Editing an antibody against a FecR domain-containing protein

The starting design is an antibody Fv, a paired VH and VL, that sits against a FecR domain-containing protein from Sphingosinicellaceae, touching it with both chains.

Target sequence: MASGPGLAGIATVKRVTGSAAIERNKKPLPVVAGTKLETGDLLSTGKDGRISVTFIDDSRFSVGPGSRIRLTRFDFDDATHKGTSNTQVEKGALAVVSGQIAHENPKGMTVQTPTSVLGVRGTRFVVTVK

Starting design: VH: EVQLVQSGAEVKKPGSSVKVSCKASGYTFTKYYMHWVRQAPGQGLEWIGYIFPGKGVKKYAQKFQGRVTLTSDKSTSTAYMELSSLRSEDTAVYYCARGLTRLTRKTVWGQGTTVTVSS VL: DIQMTQSPSSLSASVGDRVTITCRASEHVYHFFSWYQQKPGKVPKLLIYNADDLEEGVPSRFSGSGSGTDFTLTISSLQPEDVATYYCQHKYKRRLTFGQGTRLEIK

Here is the predicted structure of the unmutated complex.
């Protein structure tokens, strides 16, 4: 059994359409609404696939078609709203609505692409990687 | 089952203090923060503050700063709200409410404690 | 503290009517916003969280919309059991400030 926070998960899948996959430690997870996500999970979508996710800090991810997204780090203290979040967008499109982590500290949430590291704060934005 | 059971109704005189208890069961008391909210007769809900028992972190609404003290006892899984220098406008039902879990939005409410302040 | 102002303070409507209640926050609260229902003598019940997400078990006639400072709760077809006081609430930066409430009654 992994240590504490991983047991409760860091996010929940809200909607899945089209072709999609979720992997943990290279093993597949159910790709349905209600699936609990953990740090390290890989989200993938086919040409017609989309995945919507809500994190425990109330941030939202919308994973567009043709995407590969890894949840590389997520630590959140619900009492103080302090935390850190890092997400790797390997390809495709990710739409983000910032949550409590970024609003408490703008530098706490980052999105990494093959060419850059993007800082975010209290906003809606889209990251696209071809 | 998650339950929050509050202490019984109180009748107090102006200028005195009241301490309301909220005993939690069915979850890990130290992993969730506890809010206190009141509702005066015929009025809306008014947030008082929170405490996070695991770390002792507290925050009070500005209106109550200086008059409210939130505490907890981990050994009995009980949260307390003490309100001092009572006035007639403090007459209300006082609720404890367990805050958010890491994965859910559901707030669990205590049954309420009626505090009446009259001379 | 962030103030939440609801409109209207009370309303009466007939069964089957579309009902709209609005809430304005004094500061930008993004989507960290909820709607609650409170029936007489009961504790508040969560209806909508994150501005537009329906809580499990809540009838689909309830919906929420908005972000930032302006939010709307809609009941698409009012039912007798919807008689209650409705509260908006933000949870931005751990605060749980409520609006003053909207009392909904059946004509």
């Amino acid at each position: 059994m992994a240590s504490g926070p991983g047991l409760a998960g860091i996010a929940t899948v809200k909607r899945v359409t089209g072709s999609a996959a979720i992997e943990r430690n290279k093993k597949p997870l159910p790709v349905v609404a209600g699936t609990k996500l953990e740090t390290g999970d890989l989200l993938s979508t086919g040409k017609d696939g989309r995945i919507s996710v809500t994190f425990i800090d109330d941030s939202r991810f919308s994973v567009g078609p043709g995407s590969r997204i890894r949840l590389t780090r997520f630590d959140f203290d619900d009492a103080t709203h302090k935390g850190t979040s890092n997400t790797q967008v390997e390809k495709g499109a990710l739409a983000v609505v910032s949550g409590q982590i970024a609003h408490e500290n703008p530098k706490g949430m980052t999105v990494q692409t093959p060419t850059s590291v993007l800082g975010v704060r209290g906003t809606r934005f889209v990251v696209t990687v071809k | 089952e998650v339950q929050l059971v509050q202490s019984g109704a109180e009748v107090k005189k102006p200028g005195s203090s009241v301490k309301v208890s909220c005993k939690a069961s069915g979850y890990t008391f130290t992993k969730y923060y506890m809010h206190w909210v009141r509702q005066a007769p015929g009025q809306g809900l008014e947030w008082i503050g929170y405490i996070f028992p695991g770390k002792g972190v507290k925050k009070y609404a500005q209106k109550f700063q200086g008059r409210v003290t939130l505490t907890s006892d981990k050994s009995t899984s009980t949260a307390y709200m003490e309100l001092s220098s009572l006035r007639s406008e403090d007459t209300a039902v006082y609720y404890c409410a367990r805050g958010l879990t890491r994965l859910t939005r559901k707030t669990v409410w205590g049954q309420g404690t009626t505090v009446t302040v009259s001379s | 503290d962030i103030q939440m102002t609801q409109s209207p303070s009370s309303l009466s409507a007939s069964v089957g009517d579309r009902v709209t209640i609005t809430c304005r926050a004094s500061e930008h609260v993004y989507h960290f916003f909820s709607w609650y229902q409170q029936k007489p003598g009961k504790v508040p019940k969560l209806l909508i969280y994150n501005a537009d997400d329906l809580e499990e078990g809540v009838p689909s006639r309830f919906s929420g919309s908005g972000s930032g400072t302006d939010f709307t709760l809609t009941i698409s077809s009012l039912q007798p059991e919807d008689v209650a006081t409705y509260y908006c609430q933000h949870k931005y930066k751990r605060r749980l400030t409520f609006g003053q409430g909207t009392r909904l009654e059946i004509k």

All structures and binding changes here are computed predictions, not laboratory measurements. Numbering runs sequentially along each chain. Binder residues are marked VH or VL, and unmarked residues belong to the target.

VH gathers around the target's Asp77, Asp78 and Ala79, with CDR-H3 reaching Ile56. VL meets the charged Lys14, Asp58 and Arg60, a helix carrying Gln100, His103 and Glu104, and the neighbors Thr80 and His81.

1. VH Arg105, in CDR-H3, has no lasting contact with the target. Does changing VH arginine 105 to isoleucine make predicted binding worse? No, it's better, and the edit is kept. The isoleucine rests against Leu7, so the gain probably comes from a new hydrophobic contact.

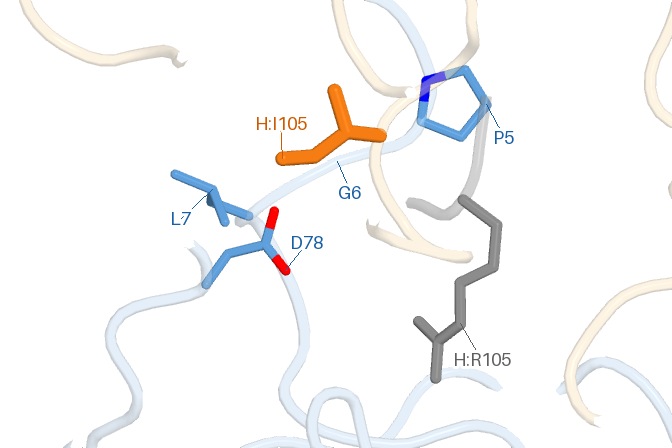
VH arginine 105 to isoleucine near Pro5, Gly6, Leu7 and Asp78, with the old binder laid onto the new pose, the old side chain gray, the new one orange and target residues blue. Only one of the repeated predictions is pictured each time, with dashes for its possible hydrogen bonds; a bond that most other predictions lack is treated as absent in the text.

2. VL Phe32, in CDR-L1, nestles among Asp58, Gly99, Gln100 and His103. Does VL phenylalanine 32 to tyrosine strengthen, weaken or preserve binding? It weakens it greatly, by this prediction, and is dropped. The variant cannot be reliably placed on the target, so no contacts explain the loss. The added hydroxyl may be hard to accommodate in this version of the binder.

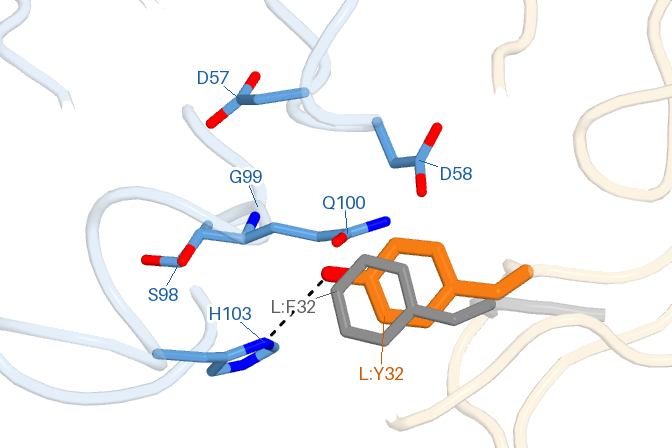
VL phenylalanine 32 to tyrosine, with Asp58, Gly99, Gln100 and His103.

3. VH Tyr27, in CDR-H1, makes no consistent target contact. Will VH tyrosine 27 to arginine let the binder engage more strongly? No, it is predicted to bind about as strongly, and the tyrosine stays. The arginine finds no partner either, which may be why it matters little. Elsewhere, VH Arg102 loses a salt bridge to Asp78 at no evident cost.

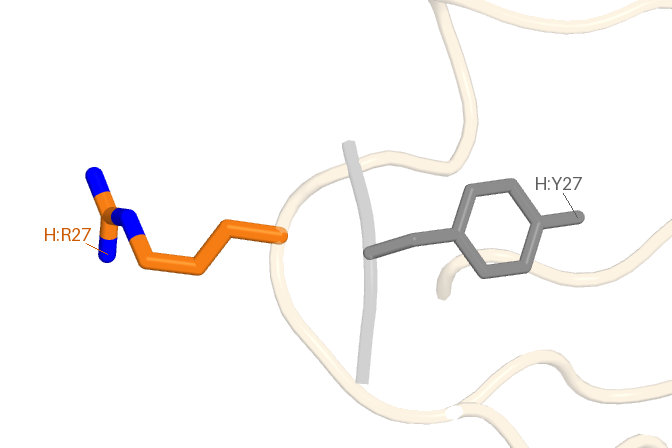
VH tyrosine 27 to arginine, with the old binder laid onto the new pose and no target residue near enough to draw.

4. This trial changes VH arginine 98 to isoleucine, VL tyrosine 49 to phenylalanine and VL arginine 94 to phenylalanine. VH Arg98 in CDR-H3 has no steady target partner, while framework VL Tyr49 hydrogen-bonds to Lys14. VL Arg94 in CDR-L3 lies against Thr80 and His81, bonds to the Thr80 backbone and pairs with Glu104. Is the variant worse than the best design so far? Yes, predicted binding is far worse, and nothing is kept. VL Phe94 retains the packing, but both VL positions lose their polar bonds, and VL Tyr92 leaves His103. VH Ile98 gains no contact. The missing bonds are a likely cause, though no single edit can be blamed.

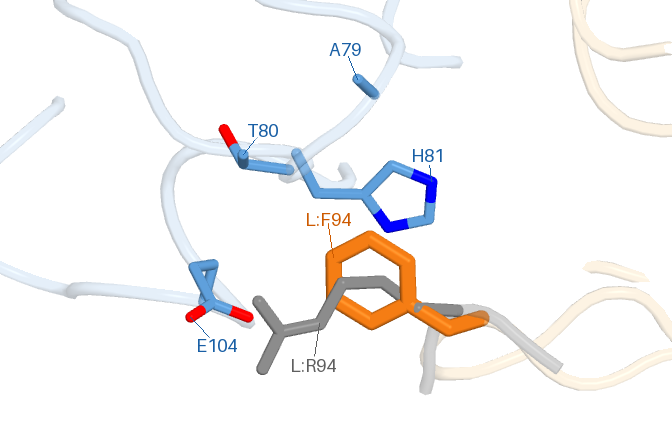
VL arginine 94 to phenylalanine, with Ala79, Thr80, His81 and Glu104.

5. VL Asp53, in CDR-L2, forms a salt bridge with Lys14. Does VL aspartate 53 to glutamate strengthen, weaken or preserve binding? It strengthens it, by this prediction, and is carried forward. Glutamate keeps that bridge, adds another to Arg60, hydrogen-bonds to Thr54 and lies against Lys14 and Thr54. Its extra methylene apparently lets the same charge reach both basic residues.

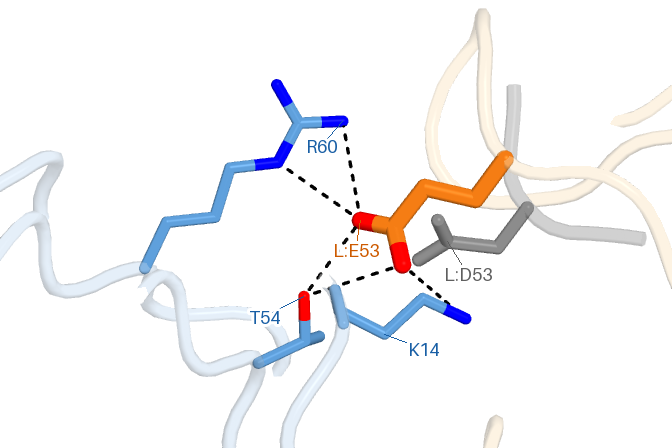
VL aspartate 53 to glutamate, with Lys14, Thr54 and Arg60.

6. Next door, VL Asp52 makes its own salt bridge to Arg60. Will VL aspartate 52 to leucine let the binder engage more strongly? No, modelled binding is weaker, and the aspartate stays. Leucine only grazes Arg60, and VL Glu53 loses its hold on Lys14 and its packing against Thr54. New contacts from VH Val57 to Ala79 and VL His31 to the Ser98 backbone do not compensate. This basic patch seems to prefer an acid to a hydrocarbon.

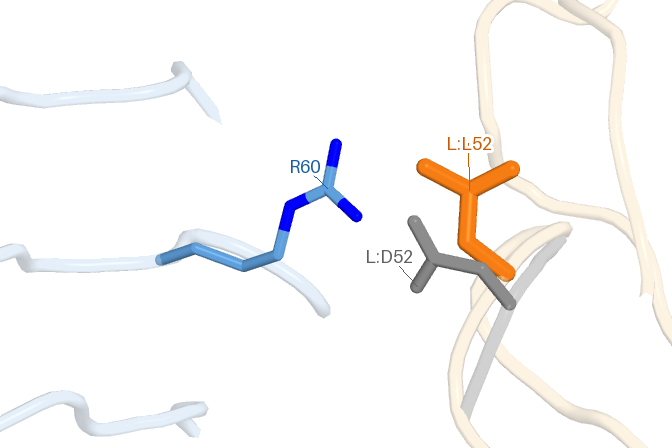
VL aspartate 52 to leucine, with Arg60.

7. Three CDR-L2 edits come together: VL asparagine 50 to leucine, VL aspartate 52 to asparagine and VL glutamate 56 to glycine. VL Asn50 touches Asp58 and bonds through its backbone to Arg60, VL Asp52 pairs with Arg60, and VL Glu56 has no regular contact. Is this variant a worse binder? Yes, far worse in the prediction, and it is discarded. VL Leu50 merely brushes Asp58, the other new residues hold nothing, and VL Glu53 lets go of Lys14. Several VH contacts also rearrange. Disruption of the loop's polar network plausibly explains the combined loss.

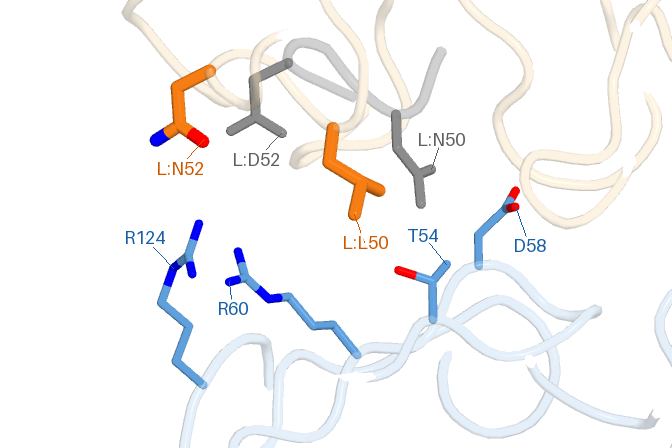
VL asparagine 50 to leucine and VL aspartate 52 to asparagine, with Thr54, Asp58, Arg60 and Arg124.

8. Here the edits are VH tyrosine 32 to glycine, VH phenylalanine 52 to glycine and VL aspartate 52 to phenylalanine. VH Tyr32 in CDR-H1 skims Leu7, VH Phe52 in CDR-H2 currently has no stable contact, and VL Asp52 pairs with Arg60. Is binding strengthened, weakened or preserved? It is sharply weakened, as computed, so all three are dropped. The glycines make no contact, and VH Arg102 slips off Asp78. VL Phe52 leans on Arg60, which loses its polar bonds to VL positions 50, 52 and 53. Packing seems a poor substitute for those bonds, though the glycines may also loosen their loops.

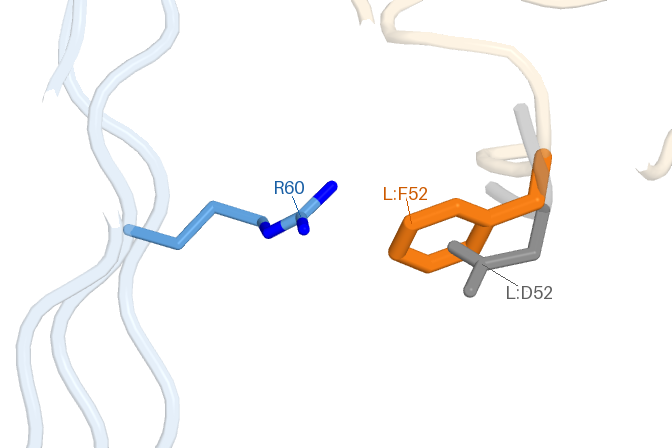
VL aspartate 52 to phenylalanine, with Arg60.

9. This trial combines VH tyrosine 32 to phenylalanine, VH leucine 103 to phenylalanine, VL tyrosine 49 to phenylalanine and VL asparagine 50 to lysine. In that order, the old residues skim Leu7, rest on Asp58 from CDR-H3, bond to Lys14, and contact Asp58 and Arg60. Will the binder engage more strongly? No, it is expected to bind far less strongly, and the set is rejected. There is no trustworthy pose to explain why. A lysine near Arg60 could be repelled, and VL position 49 again lacks its hydroxyl, but these are guesses.

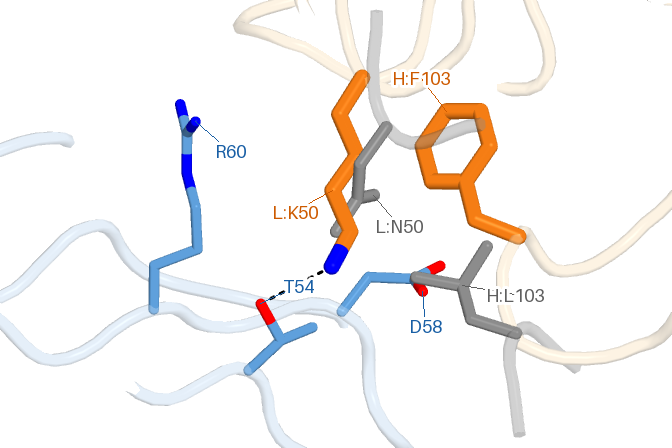
VL asparagine 50 to lysine and VH leucine 103 to phenylalanine, with Thr54, Asp58 and Arg60.

10. Now come VH tyrosine 33 to alanine, VH threonine 101 to asparagine and VL tyrosine 30 to phenylalanine. VH Tyr33 in CDR-H1 presses on Asp78 and Ala79 and hydrogen-bonds to their backbone. VH Thr101 in CDR-H3 grazes Asp78, and VL Tyr30 in CDR-L1 touches His103 and Thr123. Is the variant worse at binding? No, it is predicted to be better, and becomes the best design so far. VH Ala33 hardly reaches Asp78, VH Asn101 has no steady partner, and VL Phe30 keeps only His103. These sparser contacts do not explain the gain.

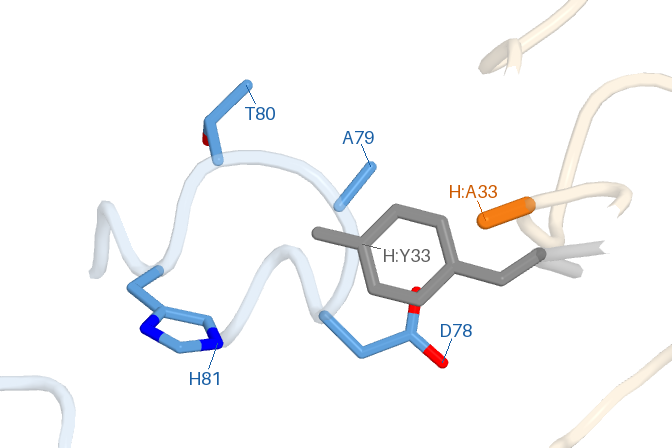
VH tyrosine 33 to alanine, with Asp78, Ala79, Thr80 and His81.

11. VH Ala33 skims Asp78, VL Phe30 touches His103, and VL Phe32 sits among Asp58, Gly99, Gln100 and His103. Do VH alanine 33 to tyrosine, VL phenylalanine 30 to tyrosine and VL phenylalanine 32 to tyrosine together strengthen, weaken or preserve binding? They weaken it greatly, by this prediction, and none is kept. The restored tyrosines regain their earlier contacts, and VL Tyr32 adds hydrogen bonds to His103 and the Gly99 backbone. VL Lys91 loses its backbone bond to Gln100, but the contacts otherwise look richer and leave the drop unexplained.

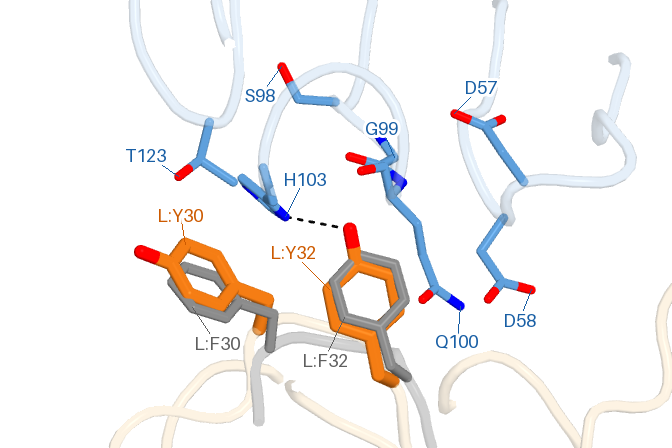
VL phenylalanines 30 and 32 to tyrosine, with Asp58, Gly99, Gln100, His103 and Thr123.

12. VH Ala33 still only brushes Asp78. Will VH alanine 33 to tyrosine, on its own, let the binder engage more strongly? No, predicted binding is weaker, so alanine stays. The tyrosine lies against Ala79 and Thr80, while VH Phe52 loses Ala79 and VH Lys55 loses its salt bridge to Asp77. The large ring may keep CDR-H2 from settling, which suggests that alanine contributes to the gain in trial 10.

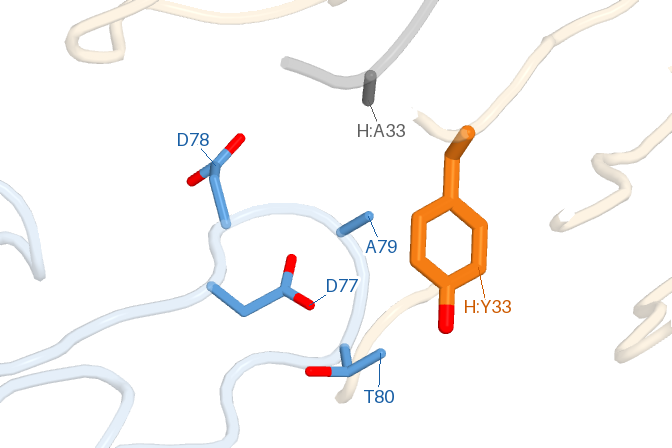
VH alanine 33 to tyrosine, with Asp77, Asp78, Ala79 and Thr80.

13. This trial changes VH asparagine 101 to aspartate, VH isoleucine 105 to arginine, VL phenylalanine 30 to tyrosine and VL phenylalanine 32 to tyrosine. VH Asn101 has no target partner, and VH Ile105 now scarcely reaches Leu7. Both VL rings touch His103, with VL Phe32 also against Asp58, Gly99 and Gln100. Is the variant worse than the best design so far? No, computed binding is better, and all four edits are kept. The pose shifts, and VH Arg105 pairs with Asp58 and bonds to the Phe55 backbone, while VH Arg102 takes hold of Ile56. VL Tyr32 hydrogen-bonds to His103 and the backbones of Gly99 and Gln100. VL Tyr30 stays on His103, VH Asp101 remains free, and some contacts elsewhere lapse. The new seating may let previously unfavored residues work together, though no edit is isolated.

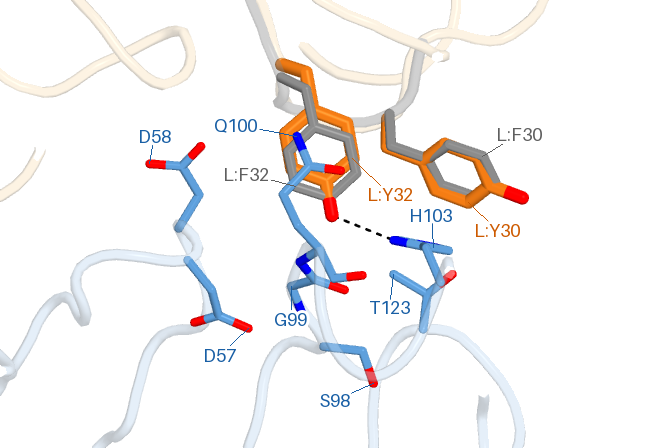
VL phenylalanines 30 and 32 to tyrosine, beside Asp58, Gly99, Gln100, His103 and Thr123.

14. VH Phe52 now rests on Asp78 and Ala79. Does VH phenylalanine 52 to glutamate strengthen, weaken or preserve binding? It weakens it greatly, by this prediction, and phenylalanine stays. Glutamate still touches Ala79 but brings its negative charge close to Asp77. Repulsion is the likely problem, compounded by lost packing against Asp78.

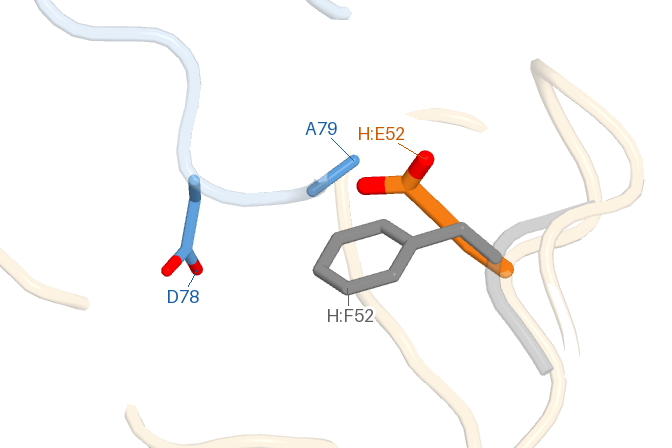
VH phenylalanine 52 to glutamate, with Asp78 and Ala79.

The best design overall comes from trial 13 and is predicted to bind far better than the start. Its net edits are VH tyrosine 33 to alanine, VH threonine 101 to aspartate, VL phenylalanine 32 to tyrosine and VL aspartate 53 to glutamate.

Final design: VH: EVQLVQSGAEVKKPGSSVKVSCKASGYTFTKYAMHWVRQAPGQGLEWIGYIFPGKGVKKYAQKFQGRVTLTSDKSTSTAYMELSSLRSEDTAVYYCARGLDRLTRKTVWGQGTTVTVSS VL: DIQMTQSPSSLSASVGDRVTITCRASEHVYHYFSWYQQKPGKVPKLLIYNADELEEGVPSRFSGSGSGTDFTLTISSLQPEDVATYYCQHKYKRRLTFGQGTRLEIK

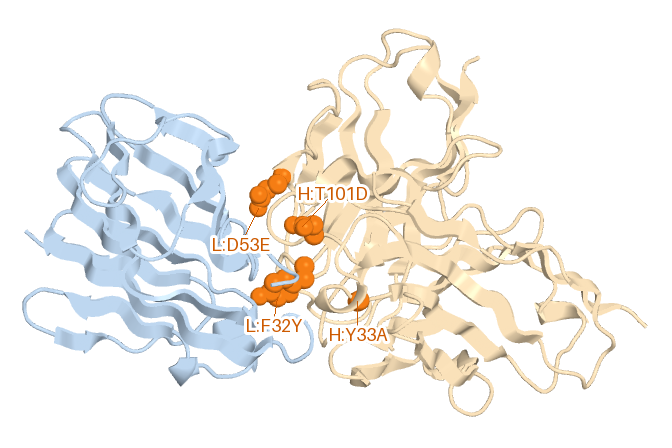
The whole final complex, with the target pale blue, the binder pale orange and side chains that differ from the start as orange spheres.

Against this target, the predictions favor matching charge patch by patch. Lys14 and Arg60 call for acids, VL Asp52 and the longer VL Glu53, supported by hydrogen bonds from VL Tyr49 and VL Asn50. The target's acids take basic partners: VH Arg102 and VH Arg105 at Asp58, VH Arg102 also at Asp78, VH Lys55 at Asp77, and VL Arg94 at Glu104.

Around those charges, the favored design packs VH Phe52 and VH Val57 against Ala79, VH Leu103 against Ile56, and aromatic rings at VL positions 30 and 32 against His103. A small side chain is preferred at VH position 33. Tyrosine at VL position 32 comes out ahead only in the shifted pose that includes VH Ala33 and VH Arg105, so it should not be assumed to help alone. The predictions argue against an acid at VH position 52, uncharged replacements for VL Asp52, and sets of edits that strip the polar groups from VL positions 49, 50 or 94.